A proline near the start of a helix presents its ring on the surface of bacterial D-aminoacyl-tRNA deacylase, and a nanobody gathers its side chains around it. This enzyme, which removes D-amino acids from mischarged tRNAs, is our target. All the complexes here are computer models, and every binding outcome is a prediction drawn from them.

Target sequence: MKLVIQRVLQAQVYIDDNLFSAIGPGLMLLLGIHHQDNLEQILWSVDKLVHLRIFNDENGKMNRNVKECEGEILVVSQFTLYGNCLNGRRPDFIQAASPPIALSLYRQFIDELKKEAPHVKTGQFGAQMQVSLTNDGPVTFILESLDRRKA

Starting nanobody: DVQLVESGGGSVQAGGSLRLSCAASGRISGLSWMAWFRQAPGKEREFVVAIRTADGSISYADSVKGRFTISVDNAKDTVYLQMNSLKPEDTAVYYCAAFLLNLDTLPINIYWGLGTQVTVSS

This is the structural model for those sequences.
């Protein structure tokens, strides 16, 4: 499972030129599902995400997590995070979960995240989306969860 | 522009069998996966099985492996789900889904049927 995590002042998802969802200050997430992912990667990723200390405290130091800041979280599915661009001019996506399995795990991820954080918004899985945001910092992290015991 | 119609739902006792059908119509050329999902009351819609149209490769959820079998009749544009050794926890609305993925043009288009009720009594 792979997350690209951006700290934002605001973020929005548009579908067919209509506002689908929006957040204020918080995190915008791009979520990629690996074909080997299961509930273990979901639980690990959610726990790491909600406890990351990447928001500034009163002294300007990144000592707060998203919950302590009452931040919102926008989750956007992004299978192209598993795009392999190393061979040829056309990316391959061999590591990405198939769309039916990815949809199932995406829904489970959102479900587990909502248990931990009160302000979760989403895009629409598989839709063509326009995502706009203001990265606050900038601050961007890549979080990757692999089941190395089974590989 | 793709329509999916499920049938074959009903009530059975535990240990029984049902066969679900999903008839596809409309612009069905280029569909990449056919799948079954299910939704129990108060729960999220969960994956049951998918078949890749290009090569016929099949993936089952662990909870149904060995009990459920997907098959396709290309002449009728119909997908079947044979459900054997049914348990009370299999009680749900079963949805047929069709996935169109064109890696050159994203997005993923997902088409859903209206669902068919399966009830398994103890």
């Amino acid at each position: 499972m792979k997350l690209v995590i951006q700290r934002v002042l605001q973020a929005q998802v548009y579908i067919d030129d209509n506002l689908f969802s929006a957040i204020g200050p918080g995190l915008m997430l791009l979520l990629g599902i690996h074909h080997q992912d299961n509930l273990e990667q979901i639980l690990w990723s959610v726990d790491k995400l909600v406890h990351l200390r990447i928001f500034n405290d009163e002294n300007g130091k990144m000592n707060r997590n998203v919950k302590e800041c009452e931040g919102e979280i926008l989750v956007v599915s992004q299978f192209t995070l598993y795009g392999n661009c190393l061979n040829g001019r056309r990316p391959d996506f061999i590591q990405a979960a198939s769309p039916p399995i990815a949809l199932s795990l995406y829904r489970q991820f959102i479900d587990e995240l909502k248990k931990e954080a009160p302000h979760v918004k989403t895009g629409q899985f598989g839709a063509q989306m326009q995502v706009s945001l203001t990265n606050d910092g900038p601050v961007t992290f890549i979080l990757e969860s692999l089941d190395r015991r089974k590989a | 522009d793709v329509q999916l119609v499920e049938s074959g739902g009903g009530s059975v006792q535990a240990g029984g069998s049902l066969r679900l059908s999903c008839a596809a119509s409309g612009r069905i050329s280029g569909l990449s996966w056919m799948a079954w999902f299910r939704q129990a009351p108060g729960k999220e819609r969960e994956f049951v099985v998918a078949i890749r149209t290009a090569d016929g490769s099949i993936s089952y959820a662990d909870s149904v492996k060995g009990r459920f079998t997907i098959s396709v009749d290309n002449a009728k544009d119909t997908v079947y789900l044979q459900m054997n050794s049914l348990k009370p926890e299999d009680t749900a609305v079963y949805y047929c889904a069709a996935f169109l993925l064109n890696l050159d043009t994203l997005p993923i288009n997902i088409y859903w049927g209206l669902g068919t009720q399966v009830t398994v009594s103890s």

Numbering runs sequentially along each chain and follows no antibody scheme. The proline is the target's Pro100, surrounded by the binder's Trp33, Ala35, Phe37, Phe47, Ala50 and Phe99. The binder's CDR3 loop also reaches the target's Phe79 and a loop running from Phe125 to Gln128. Each round mutates the parent, meaning the best design so far.

## Round 1: F99Y

The binder's Phe99, in CDR3, rests against the target's Pro99, Pro100 and Leu103. With F99Y, the predicted grip on the target loosens sharply. The variant cannot be placed reliably, so there are no new contacts to read. Tyrosine adds only a hydroxyl, and burying that polar group among nonpolar side chains is probably costly.

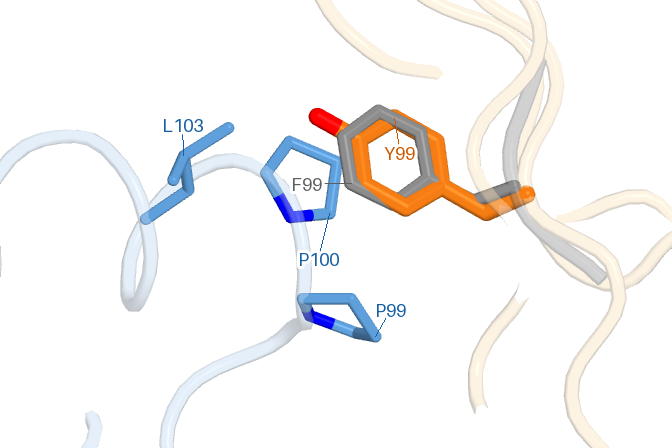
F99Y beside target Pro99, Pro100 and Leu103, with the old side chain gray, the new one orange and target residues blue. In every panel, a dashed line is a polar contact in that particular model; a bond that most other predictions lack is treated as absent in the text.

## Round 2: W33L

The binder's Trp33, in CDR1, covers the target's Ser98, Pro99 and Pro100. Swapping in W33L is expected to leave a much weaker binder. Leucine reaches only Pro100. Proline rings stack well against aromatic faces, so hydrophobicity alone may not be enough here.

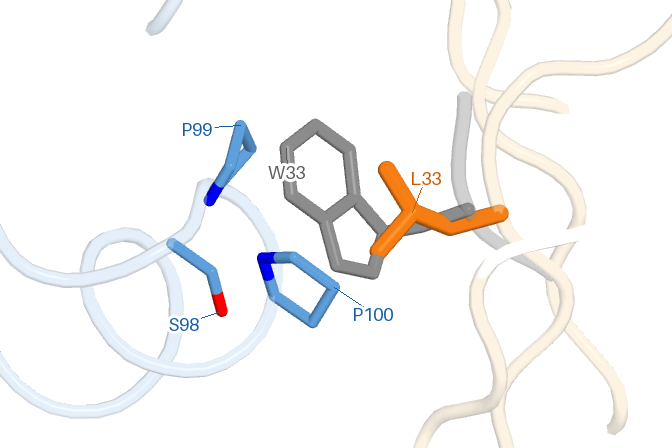
W33L with target Ser98, Pro99 and Pro100.

## Round 3: W33V/A50F

W33V/A50F replaces the same tryptophan along with the binder's Ala50, a CDR2 residue touching target Pro100. The modelled interaction suffers. Val33 keeps only Pro100, while Phe50 meets the target's Ser98, Pro100 and Ile101, and the binder's Arg52 gains a hydrogen bond to Ser98. These additions apparently fail to make up for the tryptophan.

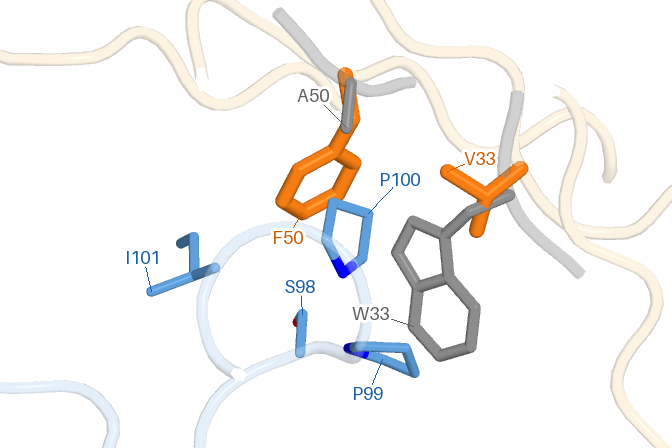
W33V/A50F with target Ser98, Pro99, Pro100 and Ile101.

## Round 4: W33V

W33V now comes alone, removing the ring that spans target Ser98 to Pro100. Benchmarked against the parent, it ranks lower for predicted binding. Valine again touches only Pro100, so this mutation suffices to explain round 3. The contacts do not explain why leucine fares worse than valine.

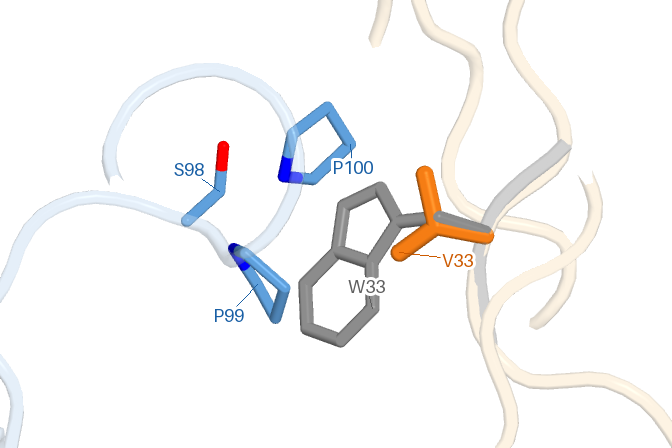
W33V with target Ser98, Pro99 and Pro100.

## Round 5: W33Y/A54S

W33Y/A54S changes the ring over target Ser98, Pro99 and Pro100, and also the binder's Ala54, which has no lasting target contact in CDR2. Binding is expected to increase, and this variant becomes the parent.

Tyr33 keeps the coverage that leucine and valine lose, while Ser54 stays off the target. In CDR3, Leu106 gains the target's Gly126, and Pro107 loses the target's Ala127. A smaller aromatic ring may fit the prolines more comfortably, but neither mutation is tested alone, so the credit belongs to the pair.

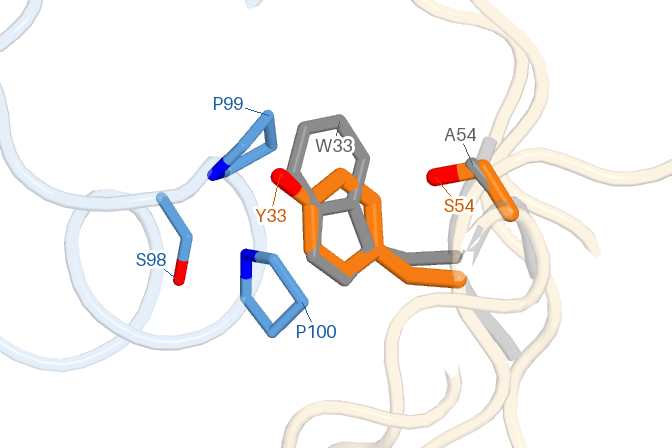
W33Y/A54S with target Ser98, Pro99 and Pro100.

## Round 6: I108R/I110V

In CDR3, the binder's Ile108 touches target Pro99 and Gly126 and forms a backbone-to-backbone hydrogen bond with Gly126, while Ile110 leans on target Phe125. I108R/I110V likely makes the binder far looser than the parent. No dependable binding arrangement emerges. A long, charged arginine plausibly disrupts this nonpolar patch, though shortening Ile110 could contribute.

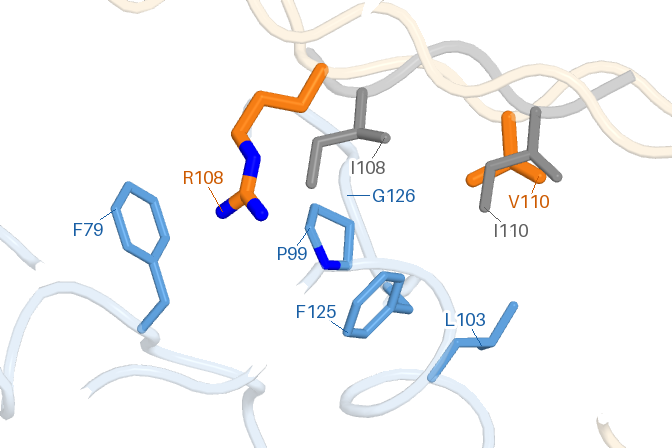
I108R/I110V with target Phe79, Pro99, Leu103, Phe125 and Gly126.

## Round 7: Y33P/I108R

Y33P/I108R alters both the binder's tyrosine over target Ser98 to Pro100 and its isoleucine beside target Pro99 and Gly126. The computed grip slackens greatly, and again the binder's placement is uncertain. Arg108 is shared with round 6, which makes it a suspect. However, proline at 33 removes the aromatic face and constrains the backbone, so either mutation could be responsible.

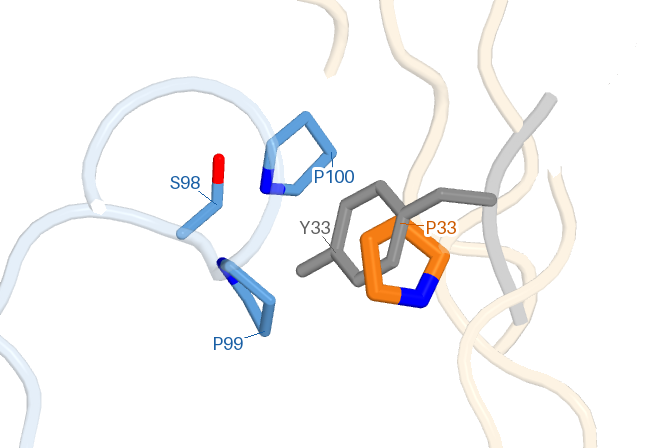
Y33P, from Y33P/I108R, with target Ser98, Pro99 and Pro100.

## Round 8: P107H

The binder's Pro107, in CDR3, only grazes the target's Gly126, Ala127 and Gln128. Introducing P107H is predicted to give a stronger binder, and it joins W33Y/A54S in the parent.

His107 settles against Gln128, and neighboring contacts shift. The binder's Leu103 and Leu106 now reach target Phe93, and its Ile108 reaches target Phe125. In exchange, the binder's Leu101 leaves Pro99, its Leu106 leaves Gly126, and its Phe47 loses a backbone hydrogen bond to target Ser104. Removing a rigid proline may let CDR3 lie more closely against the target.

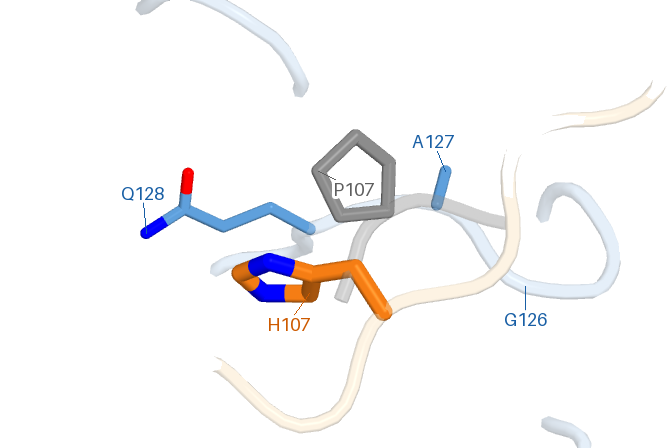
P107H with target Gly126, Ala127 and Gln128.

## Round 9: L106F

The binder's Leu106 lies against the target's Phe79 and Phe93. The predicted interaction is essentially unaffected by L106F, so the parent stays. Phenylalanine keeps those partners and adds the target's Thr80 and Pro91. There seems to be room for a ring, but leucine may already supply the packing that matters.

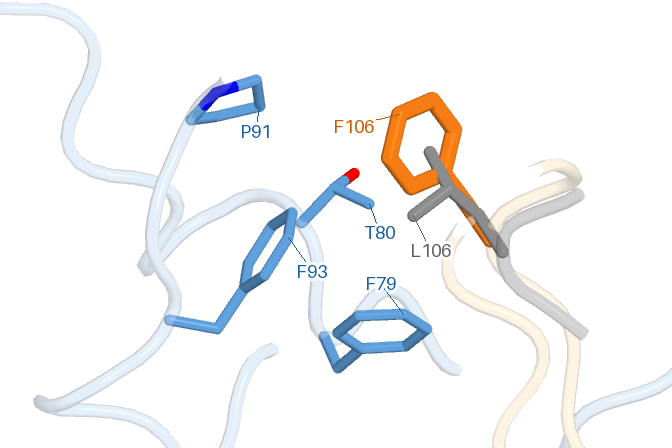
L106F with target Phe79, Thr80, Pro91 and Phe93.

## Round 10: S59N/F99Y

S59N/F99Y changes the binder's Ser59, a CDR2 residue brushing target Ile101, and its Phe99, which meets target Pro99, Pro100 and Leu103. The variant ranks far below the parent for predicted binding.

Asn59 contacts Ile101, while Tyr99 keeps the prolines but loses the target's Leu103. The binder's own Leu103 moves from Phe93 to Phe79, its Leu101 gains Pro99, and its Leu106 gains Thr80. Since F99Y alone is so costly in round 1, the hydroxyl is the likely cause.

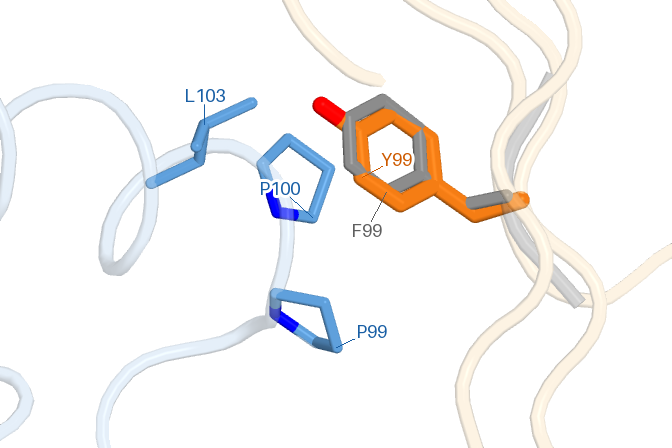
F99Y, from S59N/F99Y, with target Pro99, Pro100 and Leu103.

## Round 11: L106F/N109T

L106F/N109T replaces the binder's leucine beside target Phe79 and Phe93, plus Asn109, a CDR3 residue with no regular target partner. Binding is expected to stay level with the parent. Phe106 again adds Thr80 and Pro91, Thr109 stays clear, and the binder's Leu101 and Leu103 pick up target Pro99 and Phe79, respectively. More contacts need not mean a better design.

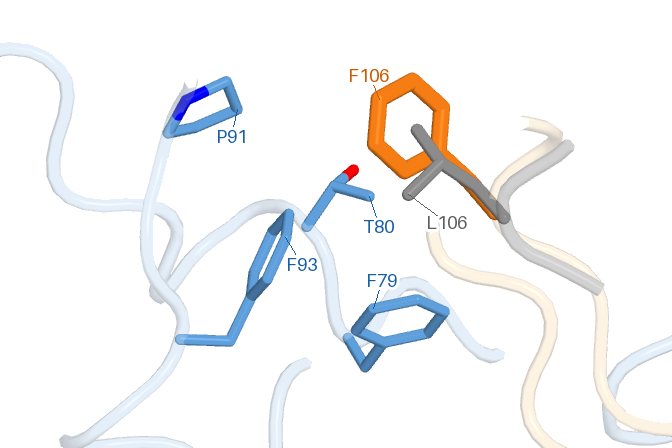
L106F, from L106F/N109T, with target Phe79, Thr80, Pro91 and Phe93.

## Round 12: H107V/N109T

H107V/N109T changes the binder's histidine against target Gln128 and its noncontacting Asn109. The binder is likely neither tighter nor looser. Val107 still touches Gln128, Thr109 makes no steady contact, and the binder's Leu103 loses target Phe93. That valine serves about as well suggests the gain in round 8 owes more to replacing proline than to histidine's chemistry.

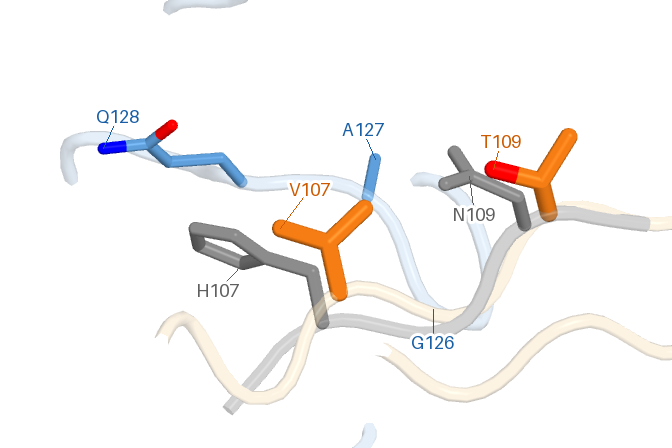
H107V/N109T with target Gly126, Ala127 and Gln128.

## Round 13: L31I/H107V

L31I/H107V pairs the same replacement beside target Gln128 with a change at the binder's Leu31, which sits off the interface in CDR1. The modelled grip neither tightens nor loosens appreciably. Ile31 stays away from the target, and Val107 keeps Gln128. The binder's Leu103 again lets go of target Phe93, so that contact appears dispensable.

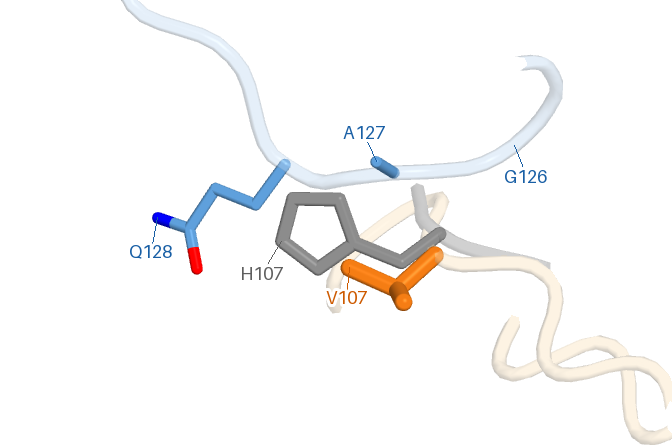
H107V, from L31I/H107V, with target Gly126, Ala127 and Gln128.

## Round 14: F99T/H107Y

F99T/H107Y replaces the binder's ring against target Pro99, Pro100 and Leu103, and its histidine against target Gln128. The swap is expected to leave a far weaker binder. Tyr107 touches Gln128 and hydrogen-bonds to it, but Thr99 loses the target's Leu103, as Tyr99 does in round 10. Position 99 is the likelier cause, although H107Y is never tested alone.

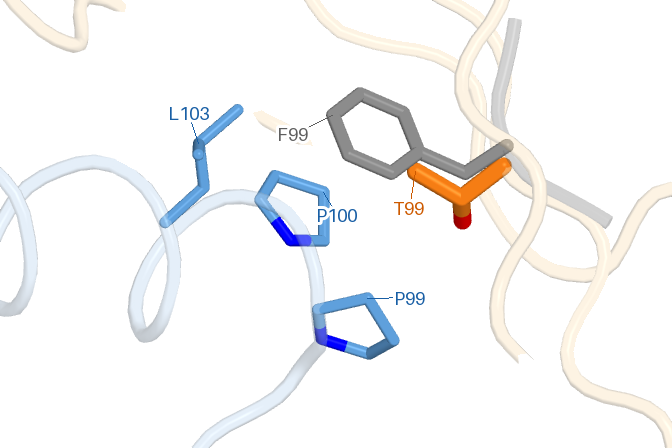
F99T, from F99T/H107Y, with target Pro99, Pro100 and Leu103.

## Round 15: L31I

L31I by itself changes a binder residue with no persistent target contact. The computed interaction is largely unaffected. Isoleucine also stays clear, although the binder's Leu101 regains target Pro99. A conservative change away from the interface probably has little to act on.

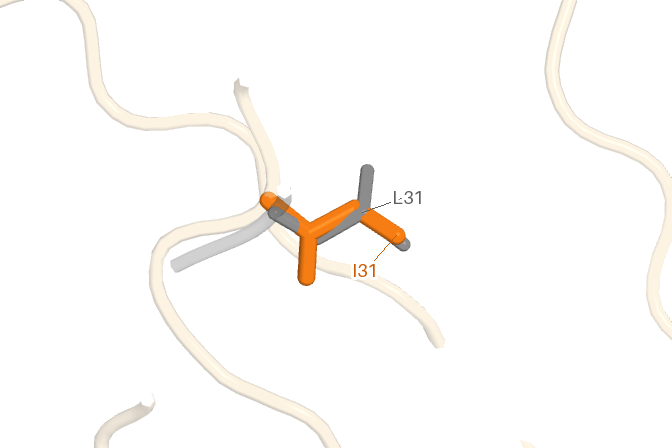
L31I, with no target residue close enough to be drawn.

## Round 16: I108S

I108S replaces the binder's isoleucine that touches target Pro99, Phe125 and Gly126 and bonds to the Gly126 backbone. It ranks far lower than the parent for predicted binding.

Ser108 keeps the backbone hydrogen bond but loses the packing, and the binder's Leu103 leaves target Phe93. The hydrogen bond alone is evidently insufficient. A need for nonpolar bulk here would also fit both arginine variants.

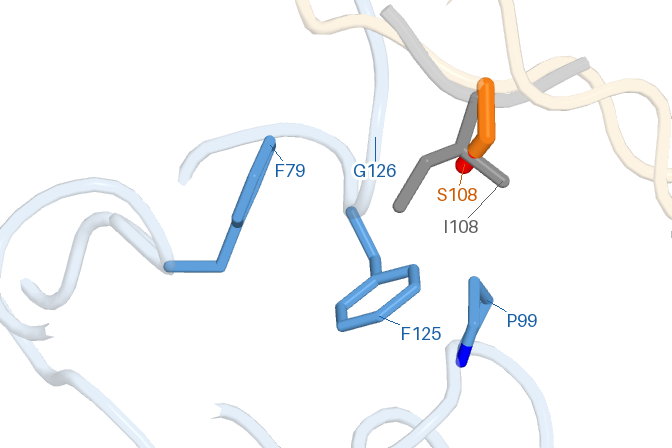
I108S with target Phe79, Pro99, Phe125 and Gly126.

## Round 17: G30A/L106F

G30A/L106F changes the binder's Gly30, which lacks a steady target contact in CDR1, and its leucine against target Phe79 and Phe93. Binding is expected to remain about the same. Ala30 stays off the target, Phe106 adds target Thr80, and the binder's Leu103 gains Phe79. Once more, extra bulk at 106 seems tolerated but unrewarded.

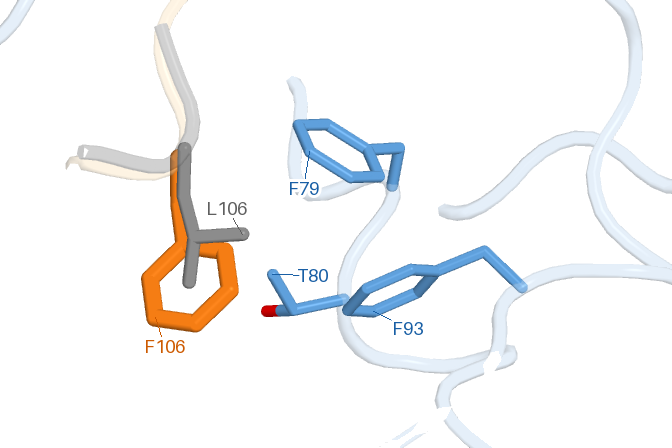
L106F, from G30A/L106F, with target Phe79, Thr80 and Phe93.

## Round 18: S59I

The binder's Ser59 makes only glancing contact with target Ile101. S59I likely leaves the binder about as tight as the parent, and it is not kept. Ile59 now rests against Ile101, and the binder's Leu106 gains target Thr80. The new hydrophobic contact may be too peripheral to matter.

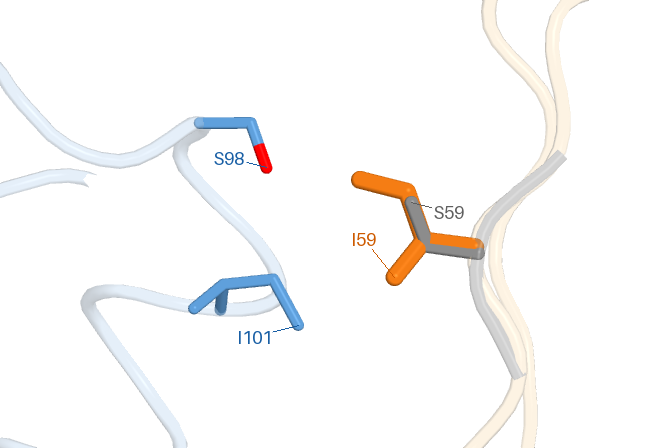
S59I with target Ser98 and Ile101.

## The resulting design

The best design is the parent from round 8, carrying W33Y/A54S/P107H. Its predicted binding is far better than that of the starting nanobody, and its interface is modelled with confidence.

Final sequence: DVQLVESGGGSVQAGGSLRLSCAASGRISGLSYMAWFRQAPGKEREFVVAIRTSDGSISYADSVKGRFTISVDNAKDTVYLQMNSLKPEDTAVYYCAAFLLNLDTLHINIYWGLGTQVTVSS

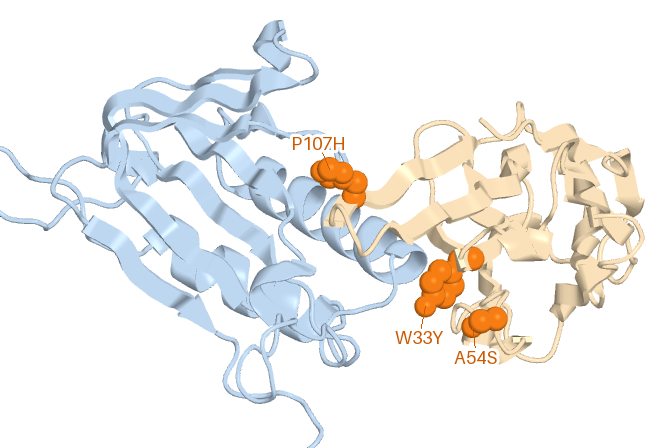
The whole final complex, with the target pale blue, the binder pale orange and the side chains that differ from the start as orange spheres.

## What this target wants

The predictions favor aromatic cover for the target's Pro99 and Pro100. At binder position 33, that means a ring spanning Ser98 to Pro100, with tyrosine in the best design. At position 99, it means phenylalanine, which also reaches the target's Leu103. The binder's Ala35, Phe37, Phe47, Ala50 and Trp112 complete the packing around this helix, though their individual contributions are untested.

Along the target's Phe125 to Gln128 loop, the models favor isoleucine at binder position 108, combining nonpolar packing with a backbone hydrogen bond to Gly126, while Ile110 lies against Phe125. Position 107 does better with histidine than proline, and valine appears comparable. Leucine or phenylalanine at 106 suits the target's Phe79 and Phe93.

The predictions argue against aliphatic replacements at 33, hydroxyl-bearing side chains at 99, and small polar or charged ones at 108. They offer little reward for merely adding contacts at 59 or 106.